# A minibinder at the surface of a Vibrio type VI secretion protein

The starting design was a helical minibinder of 93 residues, set against a type VI secretion protein from Vibrio. All structures and effects described here were computed, and none was confirmed by experiment.

Target sequence: MEIRRLVSSISMALCSLGVTANPLSTQSDEQLFKNFALSSCIATYYKDSDVAKDAITAMQGYREFSELPLESFFEVSELLGTDDMSKYKSKNGNVIELAYCVDFSNSDGVNKLYIKAKSEL

Starting binder sequence: MSAKEEAKKLFEQILADPEYKEELRAFVEELASTKASRKALEAYLENPESKDPAVQVLAGQFRIFVLEVFGVELSSEQAHELLKLAYEYFIKQ

Binder residues Thr34 to Ser37, leading into helix 3, formed hydrogen bonds with target Glu71, while binder Ala36, Ser37, Ala40 and Leu58 gathered around target Phe74. In binder helix 4, Pro53 rested on target Ala43 and Met59, and Val57 on target Met59 and Gln60. Several other residues met the target's amino terminus. Each trial was made from, and compared with, the best design so far, called the reference.

## The target's amino terminus and helical face

What p.Leu74Tyr produced in the first trial was far weaker predicted binding. Binder Leu74 had only grazed target Met1, and the tyrosine variant could not be placed with confidence. So slight a contact did not explain so large a loss.

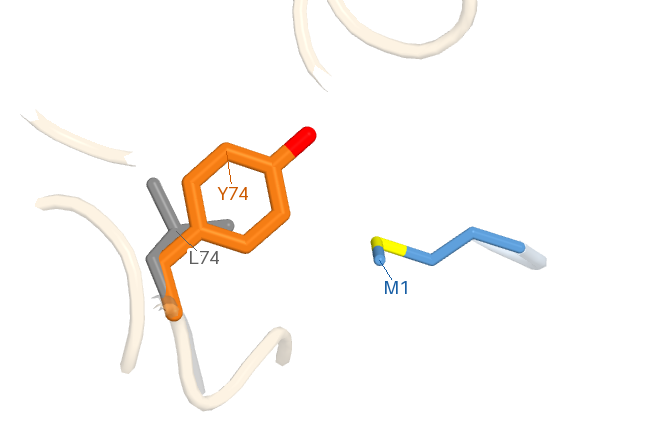
The p.Leu74Tyr variant is laid onto the earlier pose, with the old side chain gray, the new one orange and target Met1 blue. The close-ups each come from a single predicted structure, whose polar contacts are dashed; only those that persist from model to model count as bonds in the text.

With p.Phe70Ile, recognition of the target was predicted to deteriorate. Phe70, in binder helix 4, had shared a backbone hydrogen bond with target Arg4, whereas isoleucine merely brushed target Ile3 and Arg4. New contacts elsewhere, including a hydrogen bond from binder Tyr20 to the backbone of target Arg4, apparently did not compensate.

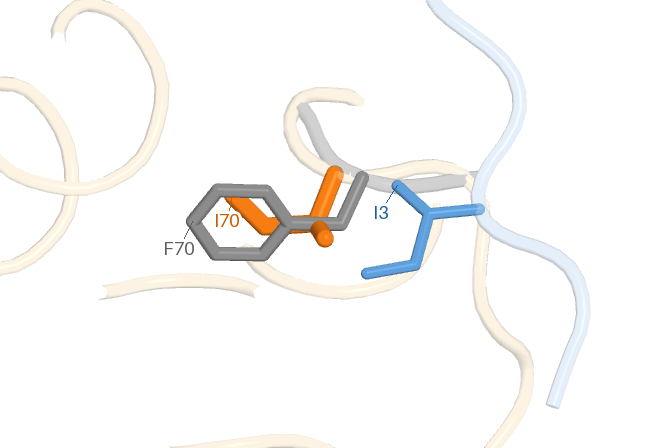
The p.Phe70Ile site is shown beside target Ile3, with the old binder laid onto the new pose.

The computed interface for p.Pro53Ala was worse than that of the reference. Proline had lain against target Ala43 and Met59, and with alanine no reliable pose emerged. In this background, the ring may have helped to seat helix 4.

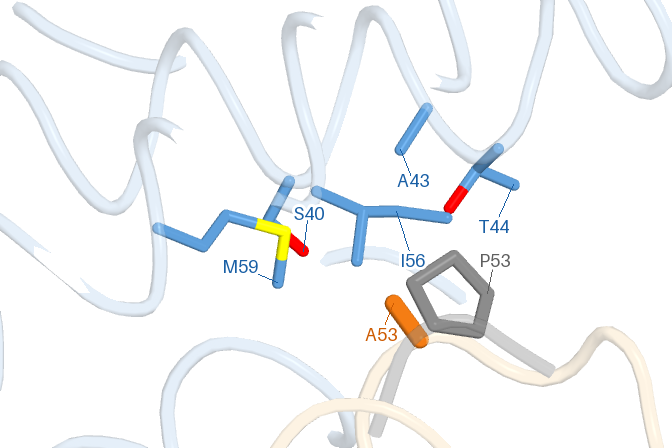
The p.Pro53Ala variant is laid onto the earlier pose, near target Ala43, Thr44 and Met59.

Predicted binding after p.Ala36Lys was weaker. Binder Ala36 had bonded to target Glu71 through its backbone and nestled against target Phe74, Glu75 and Glu78. Although these acids might seem to invite lysine, the variant's placement was uncertain, suggesting too little room for a long side chain.

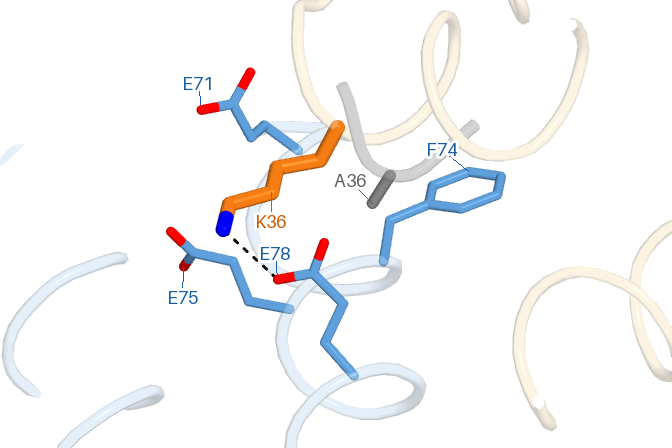
The p.Ala36Lys site is shown among target Glu71, Phe74, Glu75 and Glu78.

The binder mutation p.Thr34Ser left predicted binding about as it was. Serine in this loop still touched target Glu71 but lacked threonine's hydrogen bond to it, so that bond probably brought little net benefit.

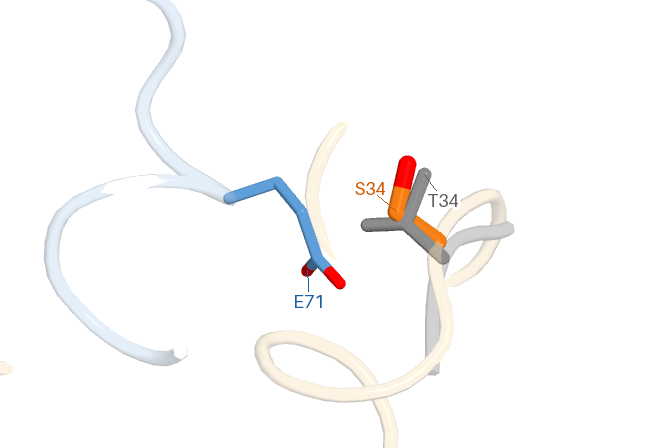
The p.Thr34Ser site is shown beside target Glu71.

What p.Leu67Val produced was weaker modelled binding. Leucine in helix 4 had lightly touched target Leu6, and valine made no lasting contact. The binder shifted, its Glu30 gaining a salt bridge to target Arg63 while its Ala36 left target Glu75 and Glu78 and its Ser37 lost a backbone bond to target Glu71. The harm was therefore probably indirect.

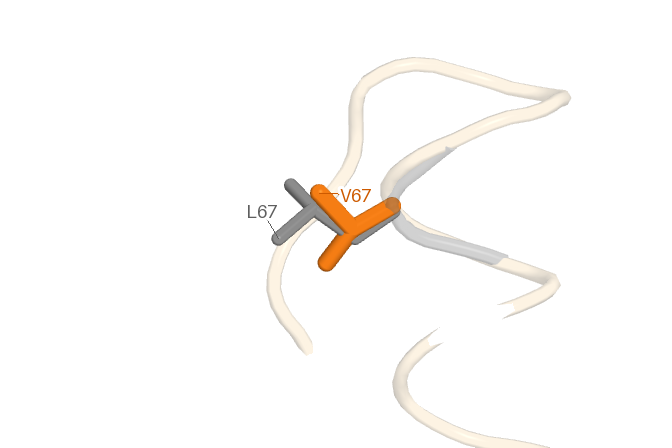
The p.Leu67Val site is shown with the old binder laid onto the new pose and no target residue close enough to draw.

With p.Ile14Met and p.Leu74Glu together, recognition was predicted to continue largely unaltered. Faint contacts with target Ile3 and Met1, respectively, disappeared. The pose shifted, trading hydrogen bonds to target Glu71 for contacts with target Leu70, perhaps an even exchange. The starting design remained the reference.

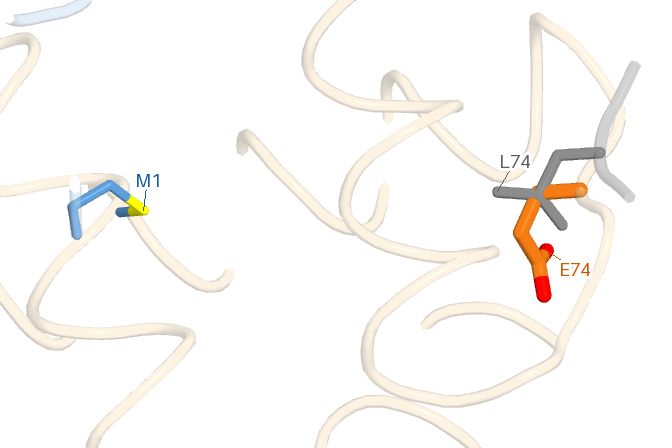
The p.Leu74Glu site is shown beside target Met1.

## The target's glutamates and the periphery

The computed interface for p.Thr34Gly was far better than that of the reference, and the mutation was carried forward. Glycine gave up threonine's hydrogen bond and scarcely met target Glu71, while binder Glu30 settled against target Leu70. These contacts hardly explained the size of the gain; threonine may have held the loop in a less suitable shape.

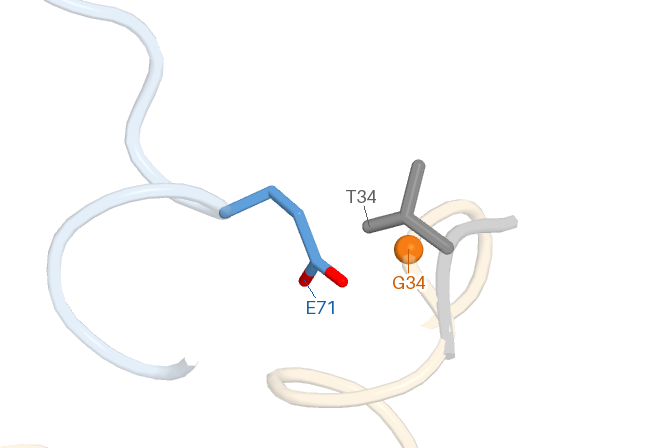
The p.Thr34Gly site is shown beside target Glu71.

Predicted binding after p.Asp17Gln and p.Ala36His was far weaker. Binder loop position 17 had no stable contact in either this reference or the variant. Histidine kept alanine's partners and added a hydrogen bond to target Glu78, but binder Leu31 parted from target Leu70. Crowding at position 36 would agree with the lysine result, although neither mutation was tested alone.

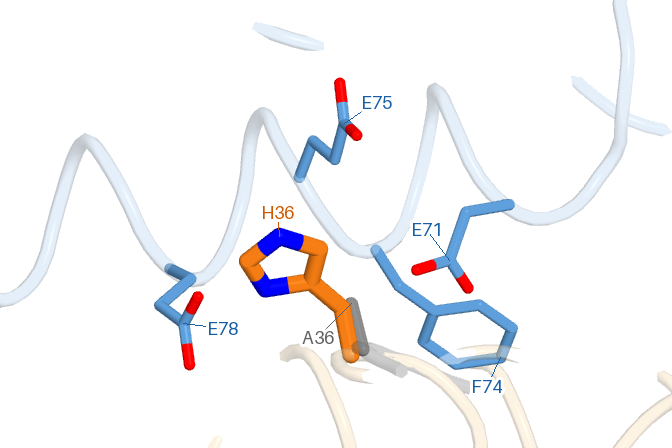
The p.Ala36His site is shown among target Glu71, Phe74, Glu75 and Glu78.

Together, p.Lys39Arg and p.Ile64Lys strengthened predicted binding, and both entered the reference. In binder helix 3, Arg39 turned a marginal contact with target Glu78 into a salt bridge. In helix 4, where isoleucine had skimmed target Gln60, lysine lay along target Glu64 and paired with its charge. Both suited this acidic surface, but their contributions were not separated here.

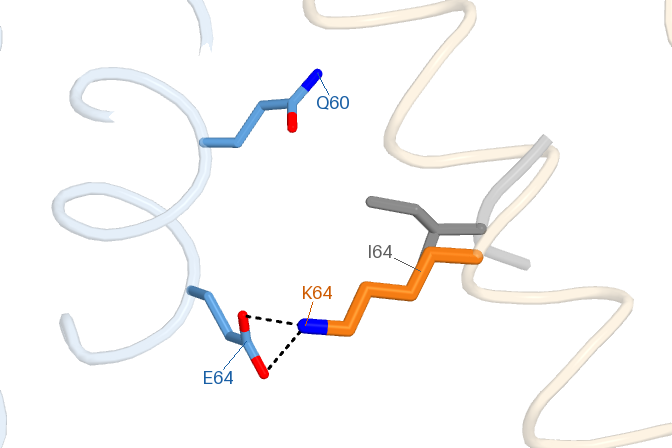
The p.Ile64Lys site is shown with target Gln60 and Glu64.

What p.Ile14Phe produced was essentially unaltered predicted binding, and it was not kept. Phenylalanine in helix 1 lost isoleucine's faint contact with target Ile3, and binder Leu10 and Tyr20 also left that residue as the pose moved. Packing there appeared dispensable.

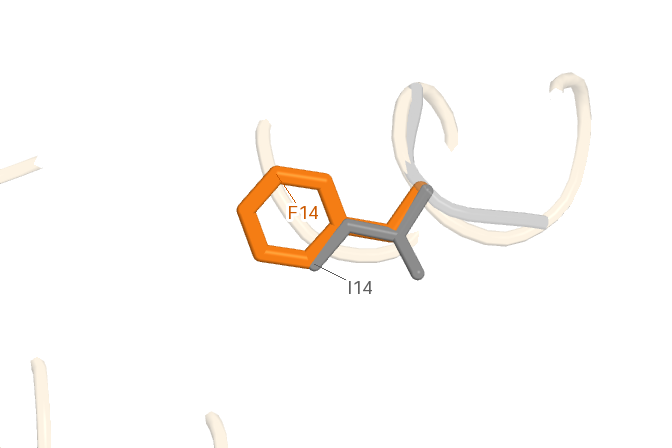
The p.Ile14Phe site is shown with the old binder laid onto the new pose and no target residue within drawing range.

## Binder helix 4 and its neighbours

With p.Val57Phe, recognition was predicted to improve, and the variant became the reference. Valine had reached target Met59 and Gln60. Phenylalanine kept both, bonded to Gln60 through its backbone, and extended to target Phe36, Arg63, Leu70, Phe73 and Phe74. Nearby, binder Gln61 exchanged contact with target Arg63 for hydrogen bonds to target Gln60. The ring probably filled a largely hydrophobic pocket too deep for valine.

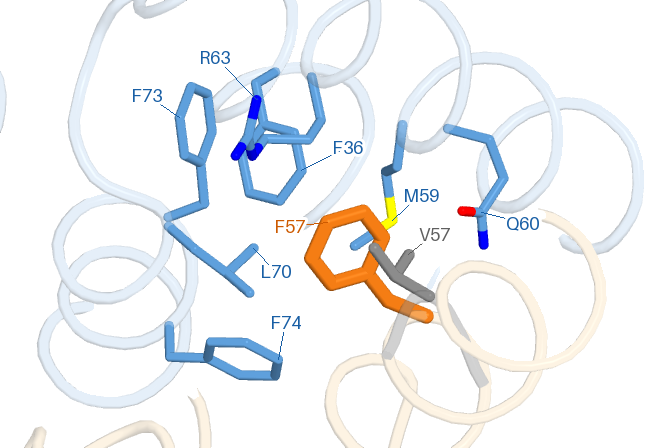
The p.Val57Phe site is shown among target Phe36, Met59, Gln60, Arg63, Leu70, Phe73 and Phe74.

The computed interface for p.Lys64Asn was about equal to that of the reference, which kept lysine. Asparagine lost the packing and salt bridge with target Glu64 and only brushed target Gln60. The bridge thus seemed unnecessary, hinting that binder Arg39 had mattered more in the earlier pair.

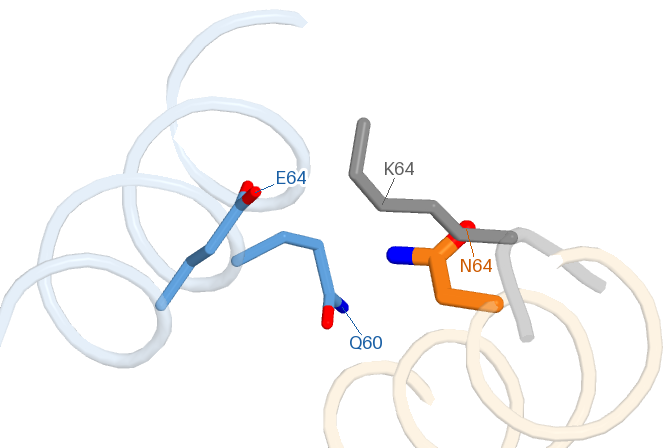
The p.Lys64Asn site is shown with target Gln60 and Glu64.

Predicted binding after p.Arg39Ile and p.Leu58Phe was weaker. Isoleucine could not sustain the salt bridge to target Glu78, while phenylalanine, like leucine before it, leaned on target Phe74. Binder Glu30 and Leu31 lost contact with target Leu70 and Phe74, respectively. The missing charge, the added bulk or both could have been responsible.

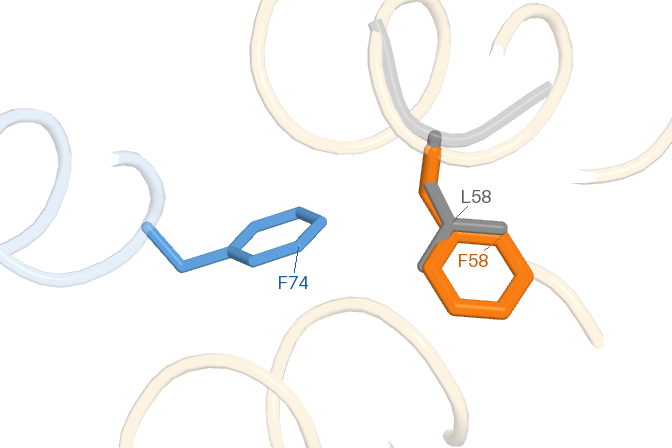
The p.Leu58Phe site is shown against target Phe74.

The binder mutation p.Phe57Asp greatly weakened predicted binding. Aspartate touched target Met59 and formed a salt bridge with target Arg63, but the aromatic contacts vanished, the pose shifted and binder Gln61 lost its bonds to target Gln60. An ion pair was apparently poor compensation for emptying a hydrophobic pocket.

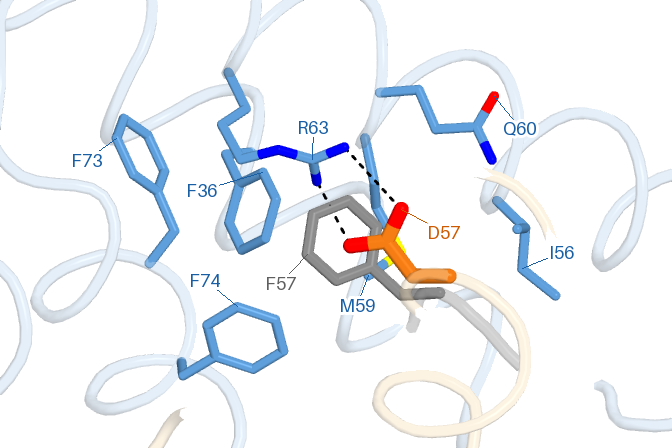
The p.Phe57Asp site is shown with target Phe36, Met59, Arg63, Phe73 and Phe74.

## The rim of the pocket

What p.Gly34Arg produced was much the same predicted binding, so glycine stayed. Where glycine had hardly reached target Glu71, arginine rested on it and paired with target Glu120, though near the like charge of target Lys116. Small size was evidently not essential. Across these variants, what seemed to help was the absence of a short hydroxyl side chain, for reasons the contacts left unclear.

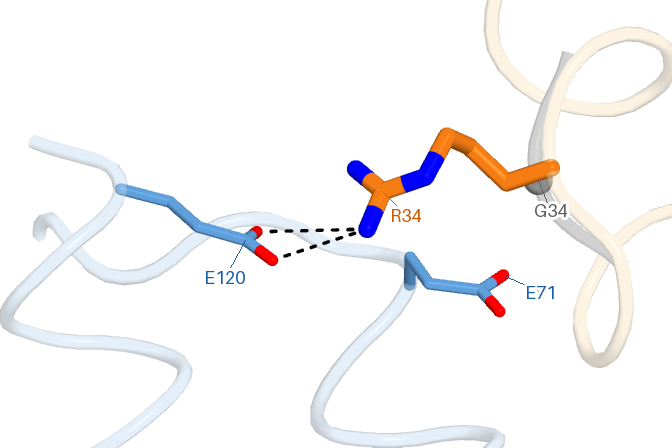
The p.Gly34Arg site is shown with target Glu71 and Glu120.

When p.Pro53Ala was tried again, recognition was predicted to continue about unaltered, and proline was retained. Alanine held on to target Ala43 but lost target Thr44, while contacts appeared at target Arg4 and Arg5. The mutations accumulated since the earlier attempt may have made the pose less dependent on proline.

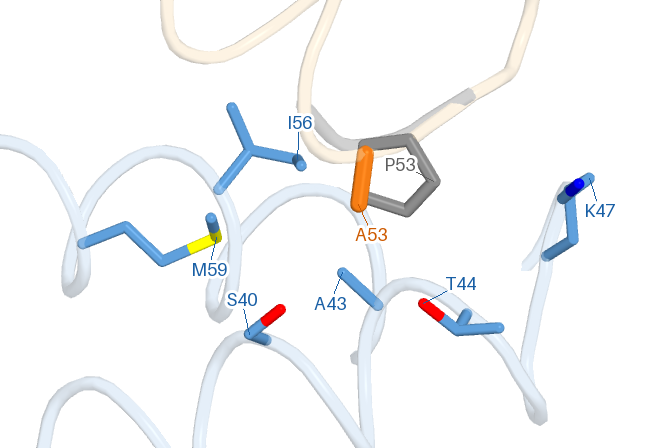
The p.Pro53Ala site is shown near target Ala43, Thr44, Lys47 and Met59.

The computed interface for p.Ala40Lys roughly matched that of the reference, which stood. Both residues lay against target Phe74, although binder Gln61 lost its backbone bond to target Gln60. This helix 3 position seemed to have more room than position 36.

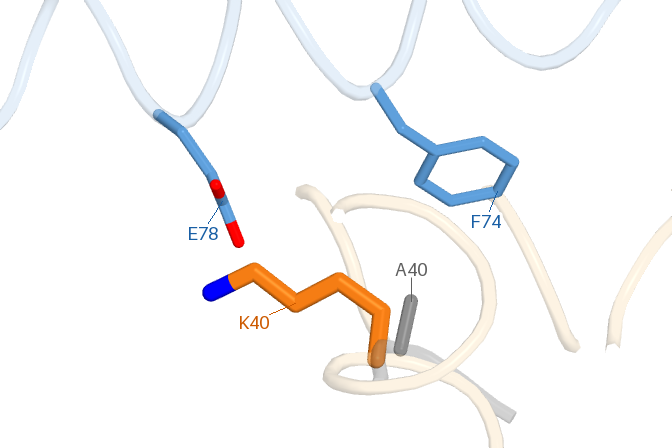
The p.Ala40Lys site is shown with target Phe74 and Glu78.

Predicted binding after p.Lys35His was about the same, and the mutation was not adopted. Both residues bonded to target Glu71 through the backbone, which probably explained the indifference to the side chain.

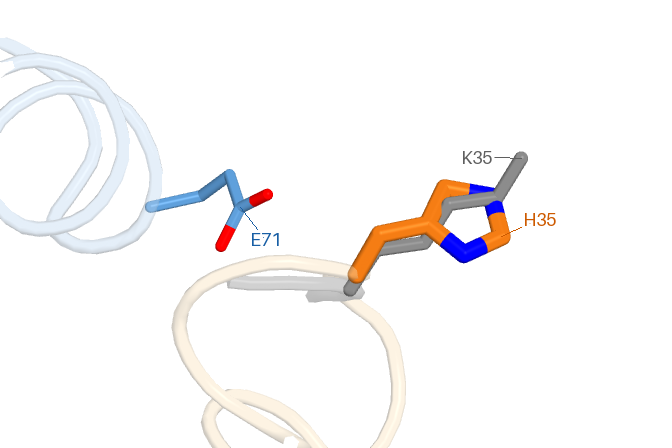
The p.Lys35His site is shown beside target Glu71.

## The interface as a whole

The best design carried p.Thr34Gly, p.Lys39Arg, p.Val57Phe and p.Ile64Lys. Its interface was modelled with confidence, and its predicted binding was far better than that of the start.

Final binder sequence: MSAKEEAKKLFEQILADPEYKEELRAFVEELASGKASRRALEAYLENPESKDPAVQFLAGQFRKFVLEVFGVELSSEQAHELLKLAYEYFIKQ

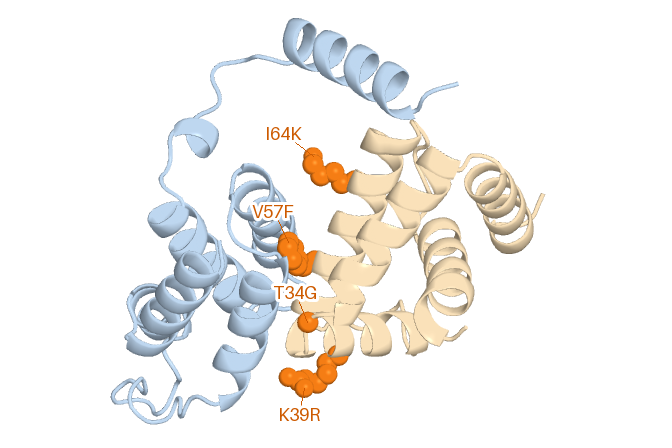
The final complex shows the target in pale blue and the binder in pale orange, with side chains that differ from the start as orange spheres.

The predictions favored a binder centred on the target's helical face, with no steady hold on its amino terminus. They favored an aromatic ring at binder position 57, in the pocket lined by target Phe36, Met59, Leu70, Phe73 and Phe74, with leucines retained at binder positions 31 and 58. The backbone of binder residues 35 to 37 held target Glu71, best with a small residue at 36 and with glycine or arginine in place of threonine at 34. Arginine at binder position 39, facing target Glu78, was probably useful, whereas positions 35, 40 and 64 tolerated the alternatives tried in the best design. The predictions disfavored aspartate at binder position 57, bulk at 36 and, in the starting background, alanine at 53, valine at 67, isoleucine at 70 and tyrosine at 74.